A phenylalanine on one helix of the target, an NTF2 domain-containing protein from a eukaryote, formed part of an aromatic patch that the starting nanobody reached with its CDR3. Every structure and binding effect described here was computed, and none was measured.

Target sequence: MEEQVDVVGRAFVDHYYHLFDNDRAKLSSLYQPNSMLTFEGQKIQGNDNISFKLIHLPFDQCKHVITTVDSQPSLSTGGIVVFVSGCIHLPSEEHALRFSQVSCTLILLDNTCLQCFAS

Starting nanobody: DVQLVESGGGLVQPGGSLRLSCAASGRIDDSHLMGWFRQAPGKEREFIGAILVGIGMPYYALSEKGRFTISRDNSKNTLYLQMNSLRPEDTAVYYCAAVGLSLSSDGGGDWYWGQGTLVTVSS

Structure prediction before any mutation:
């Protein structure tokens, strides 16, 4: 159901950036041992390594202001691909910085869909 | 393990109001989304809306016209659906559901579903 996909995607984005901006160490709970983050060309695998990267970014405080959230189901995996764009406000920067991020979530949209390819 | 039990359904006249409850047991945390669905006889299941447990933010289906309000009581681990100005078309089985939000490259968590509670809107 498309409305369900959009709500799950928006809720995930709200949750993710709330943690990023307010309790970045807790972001590790959203990543799994098999998760991968590509950050400006650098590939990082595993929730511990990803958390380490995000905590050690060269800024302690930031505020994400989200402009665009687009969600699309991934039928091959049963999850959601979420595209995000907006601005980041940093205390050391006079002007907000533009950002974009693509996230893949493997949240099963509906147990009814599991009859197709659930592992 | 999460178990969800809906209650509060019943027969109500058109124009009336009804509040459904969903008692959750098991581990629900800030990374969970909890919501309401309904299924009218002979129709596909329809998403109504959901609430993000951590920040308490509600989200409604675009088709929802503002007659329904979703809320949650953290102290009781209970989700609510307040339904106002009910119409015969709202007759359905109403389901509570929950899912944990995560990022993963293979299999994810399942939605947890309640057994449903029947709402009948009729003279």

Numbering runs sequentially along each chain rather than by an antibody scheme. That phenylalanine, target Phe12, met binder Leu101 and Leu103, while CDR1, CDR2 and several framework residues lay along the target from Glu3 to His18. Each mutant was made from the incumbent, meaning the best design so far, and all swaps were in the binder.

With p.Ser104Gly and p.Gly108Val swapped into CDR3, predicted binding ended up about the same as the incumbent's. Gly104 gave up the serine's hydrogen bond to target Asn34, and binder Asp106 lost its bond there too, while Val108 found no steady partner. Those bonds seemed dispensable, but neither swap was kept.

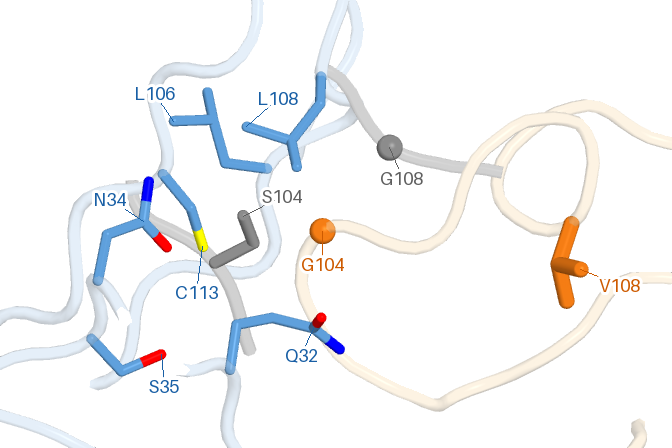
Swaps p.Ser104Gly and p.Gly108Val near target Asn34, Leu106 and Leu108, with old side chains gray, new ones orange and target residues blue. These views use one predicted model apiece and draw its polar contacts as dashes; the text follows the consensus of the predictions, so the two can differ.

Scoring of p.Leu52Lys, in CDR2, placed its predicted binding below the incumbent's. Lysine still lay against target His15, but binder Ser31 lost its hydrogen bond to that histidine and binder Ile55 left target His18. A charge here may have unsettled the neighbouring contacts.

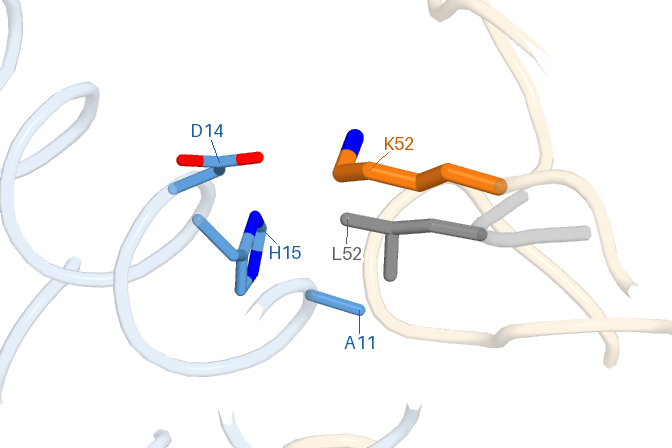
Swap p.Leu52Lys beside target Ala11, Asp14 and His15.

In the computational screen, p.Ser31Pro in CDR1 with p.Leu103Tyr in CDR3 was predicted to weaken binding greatly. Ser31 had bonded to target His15, and Leu103 had nestled among target Phe12, Tyr16, Tyr31 and Thr105. The mutant could not be placed reliably, so either proline's rigidity or a buried tyrosine hydroxyl was only a possible culprit.

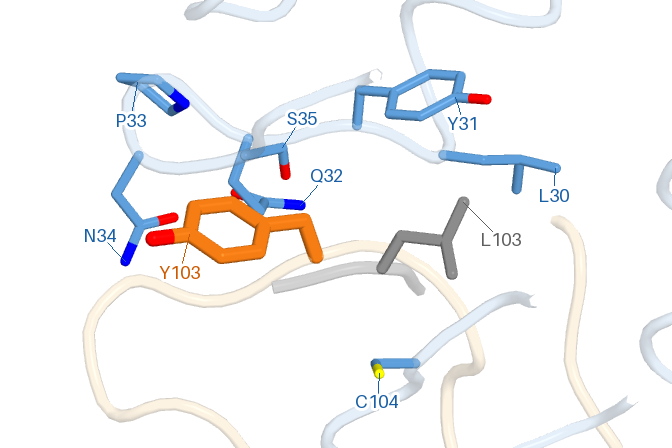
Swap p.Leu103Tyr laid onto the earlier design's pose, near target Leu30, Tyr31 and Ser35.

Swapping in p.Leu33Phe in CDR1 and p.Asp110Tyr in CDR3 gave a far weaker predicted binder. Leu33 had rested on target Val8 and Ala11, and binder Asp110 on target Leu108. No trustworthy arrangement emerged; either new ring might have been too bulky.

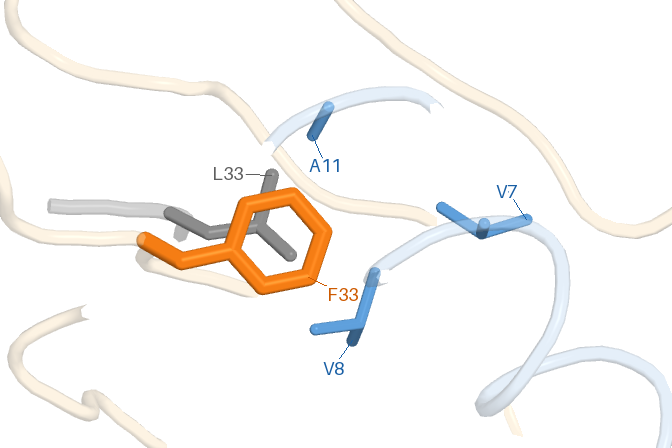
Swap p.Leu33Phe with target Val7, Val8 and Ala11.

Scoring put p.Ser31Gly with p.Tyr59Phe far below the incumbent in predicted binding. Tyr59, in CDR2, had spanned target Val7, Arg10, Ala11 and Asp14. The swaps removed the hydroxyls that bonded to target His15 and Asp14, respectively. That plausibly mattered, although the resulting pose was uncertain and neither swap was tested alone.

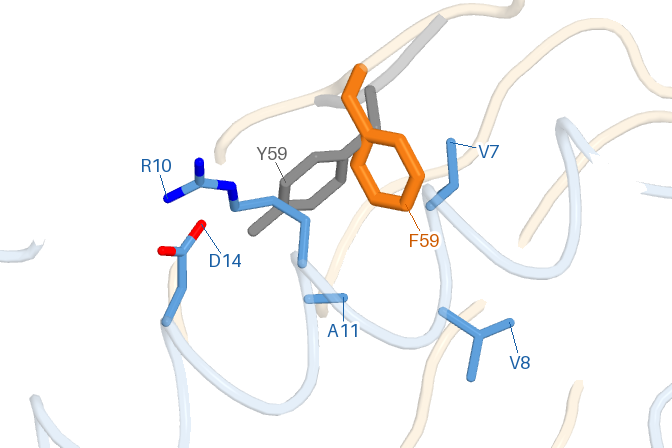
Swap p.Tyr59Phe laid onto the earlier design's pose, near target Val7, Arg10 and Asp14.

The swap p.Leu103Ile was predicted to leave binding essentially unchanged. Isoleucine retained the contacts with target Phe12, Tyr16 and Tyr31 and the backbone bond to target Leu30, though it lost Thr105. The patch apparently accepted either aliphatic shape, and the starting design stayed the incumbent.

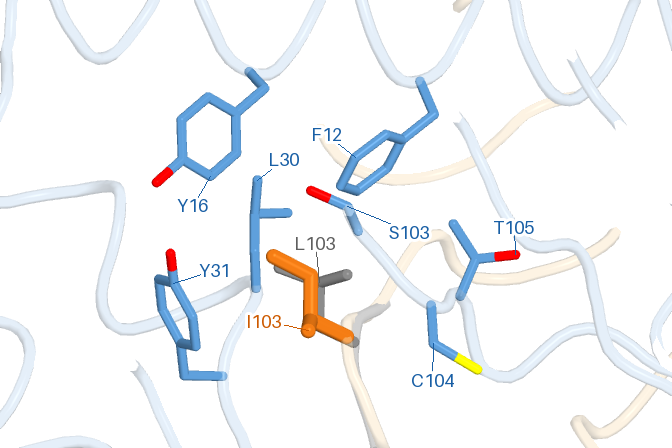
Swap p.Leu103Ile among target Phe12, Tyr16, Tyr31 and Thr105.

With p.Leu103Phe and p.Asp110Gly swapped in, the nanobody ended up a stronger predicted binder and became the incumbent. Phe103 kept leucine's packing partners and added target Leu30, Ser103 and Cys104, while Gly110 only grazed target Leu108. Binder Trp111 traded its hydrogen bond to target Leu108 for one to Gln4, and binder Ser104 and Asp106 let go of target Asn34. A nonpolar ring probably filled the aromatic patch better, but the glycine could also have contributed.

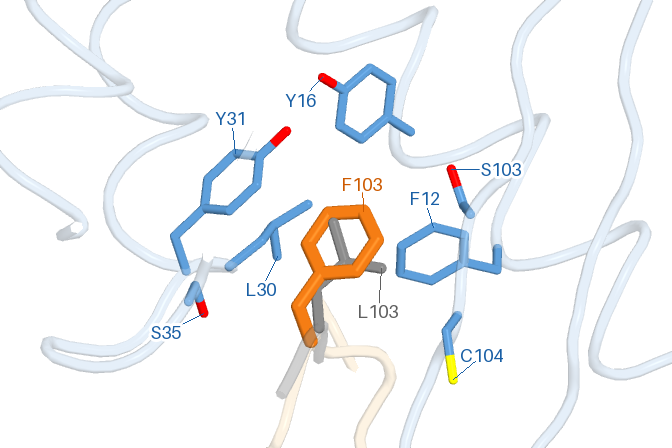
Swap p.Leu103Phe among target Phe12, Tyr16, Leu30 and Tyr31.

Scoring of p.Gly107Ile placed it level with the new incumbent in predicted binding. Neither residue at this CDR3 position held a lasting contact with the target, so the added side chain presumably had nothing to grip. Glycine stayed.

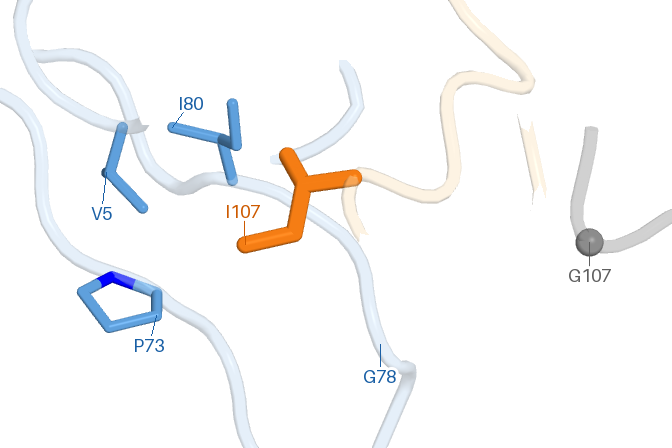
Swap p.Gly107Ile, with the old binder laid onto the new pose and target Val5, Pro73, Gly78 and Ile80 drawn.

Together, the CDR3 swaps p.Val99Tyr and p.Ser102Asp were predicted to weaken binding sharply. Val99 had touched target Ile107 in the starting design, and Ser102 lay against target Leu30 in the incumbent. Crowding by tyrosine or a charge beside leucine could have hurt, but there was no dependable pose to settle it.

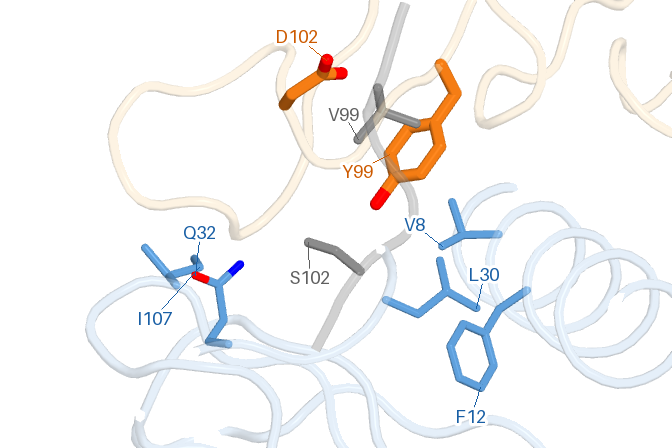
Swaps p.Val99Tyr and p.Ser102Asp with target Val8, Phe12, Leu30 and Ile107.

Swapping p.Gly100Arg into CDR3 produced a stronger predicted binder, which took over as incumbent. Glycine had brushed target Ile107, arginine merely brushed target Ser29, and binder Trp111 lost a contact with target Val8. The contacts did not explain this gain.

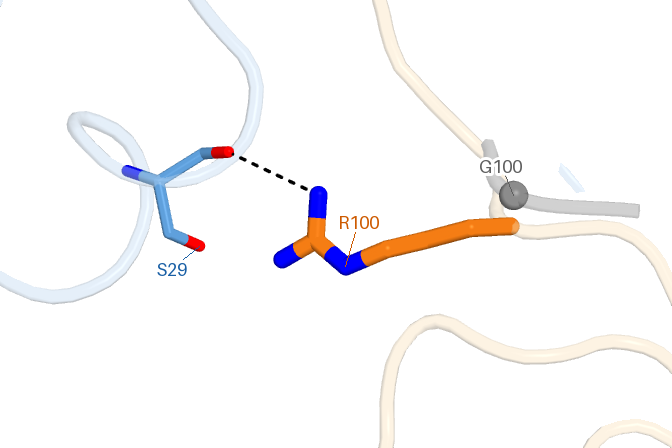
Swap p.Gly100Arg near target Ser29.

Scoring of p.Tyr59Asn with p.Ser104Thr left predicted binding far below the incumbent's. Asn59 reached only target Val7, abandoning Arg10, Ala11 and the hydrogen bond to Asp14. Thr104 stayed against target Gln32 and added bonds to Asn34 and Ser35. Losing tyrosine's broad cover of the helix seemed the likelier cause, though the pairing could not prove it.

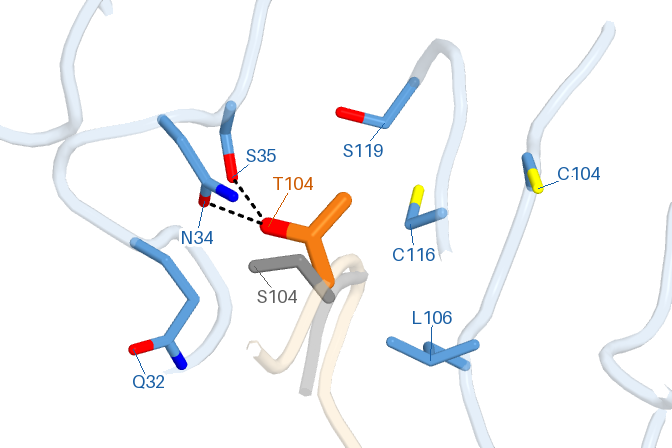
Swap p.Ser104Thr beside target Gln32, Asn34 and Ser35.

On its own, p.Ser104Gly was predicted to leave binding much as it was. Contact with target Gln32 faded, while binder Leu101 picked up target His15 and binder Phe103 picked up target Cys113. The serine stayed, though its side chain again looked optional.

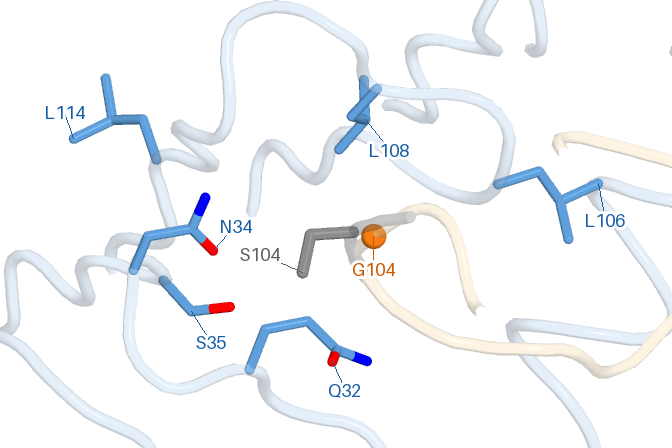
Swap p.Ser104Gly near target Gln32, Asn34 and Leu106.

With p.Ser31His swapped in, modelled binding ended up about equal to the incumbent's. Histidine preserved the hydrogen bond to target His15, added one to Ser29 and leaned on Leu30. The extra contacts brought no clear benefit, and the swap was not carried forward.

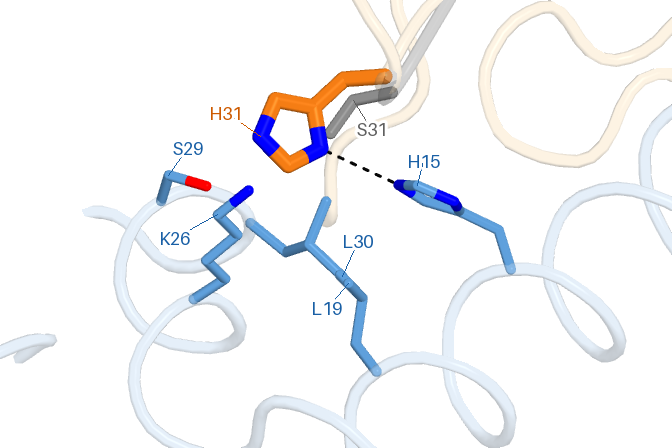
Swap p.Ser31His with target His15, Ser29 and Leu30.

Scoring placed the CDR3 pair p.Val99Leu and p.Ser105Val level with the incumbent for predicted binding. Leu99 reached target Val8 and Ile107, where valine by then had no stable contact. Val105 largely surrendered serine's hold on target Leu106 and Leu108. The effects may have cancelled, or both may have been small; neither swap was kept.

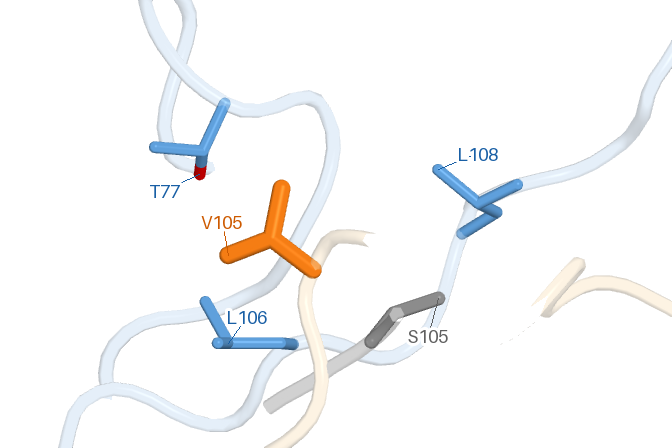
Swap p.Ser105Val near target Thr77, Leu106 and Leu108.

In the screen, p.Leu101Tyr was predicted to weaken binding severely. Leucine had fitted against target Ala11 and Phe12. Tyrosine kept Phe12 but left Ala11 and hydrogen-bonded to target His15, which binder Ser31 then lost entirely. The larger side chain seemingly gained its bond by displacing an existing partner.

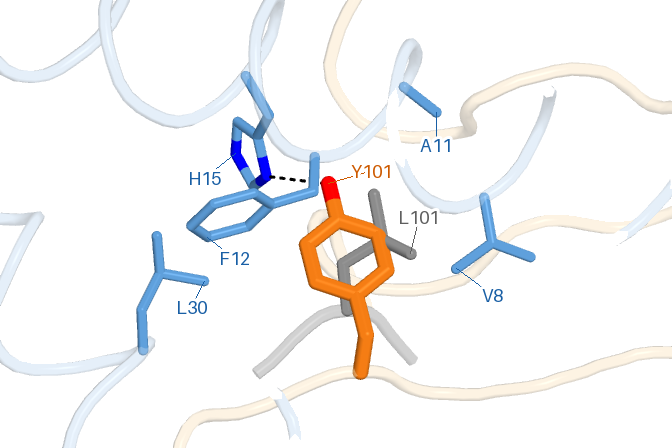
Swap p.Leu101Tyr among target Ala11, Phe12 and His15.

After p.Ser104Asn and p.Gly107Pro were swapped in, expected binding remained close to the incumbent's. Asn104 only skimmed target Gln32, where serine had rested, and Pro107 lost glycine's faint touch on target Asn111. Both positions again appeared tolerant, and the incumbent stood.

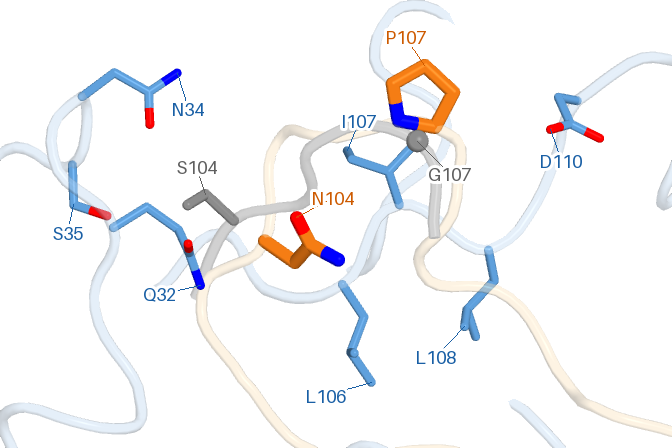
Swaps p.Ser104Asn and p.Gly107Pro near target Gln32, Leu106 and Leu108.

The best design overall carried p.Gly100Arg, p.Leu103Phe and p.Asp110Gly. It was predicted to bind far better than the start, with moderate confidence in its modelled interface.

Final nanobody: DVQLVESGGGLVQPGGSLRLSCAASGRIDDSHLMGWFRQAPGKEREFIGAILVGIGMPYYALSEKGRFTISRDNSKNTLYLQMNSLRPEDTAVYYCAAVRLSFSSDGGGGWYWGQGTLVTVSS

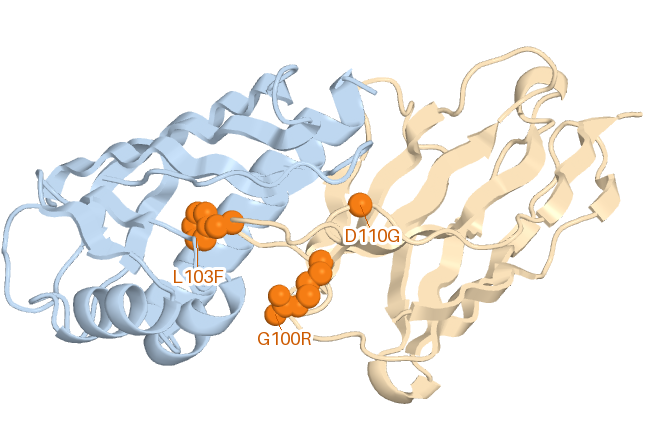
The whole final complex, with the target pale blue, the binder pale orange and side chains that differ from the start as orange spheres.

Against this target, the predictions favored a hydrophobic binder residue at 103, seated among target Phe12, Tyr16, Leu30 and Tyr31. Phenylalanine did best there, though it arrived together with Gly110. Along the target helix, they favored binder leucines at 33, 52 and 101, Tyr59 reaching target Asp14, and serine or histidine at 31 to bond with target His15. The case for Leu33 and Tyr59 rested on paired swaps, and binder Arg100 helped for reasons the contacts left unclear.

The predictions disfavored lysine at binder position 52 and tyrosine at 101. Paired swaps also cast suspicion on aromatic bulk at 33, 99 or 110, aspartate at 102, tyrosine at 103, and proline or glycine at 31. Positions 104 and 107 accepted several side chains without gain, and extra hydrogen bonds alone were no guarantee of stronger predicted binding.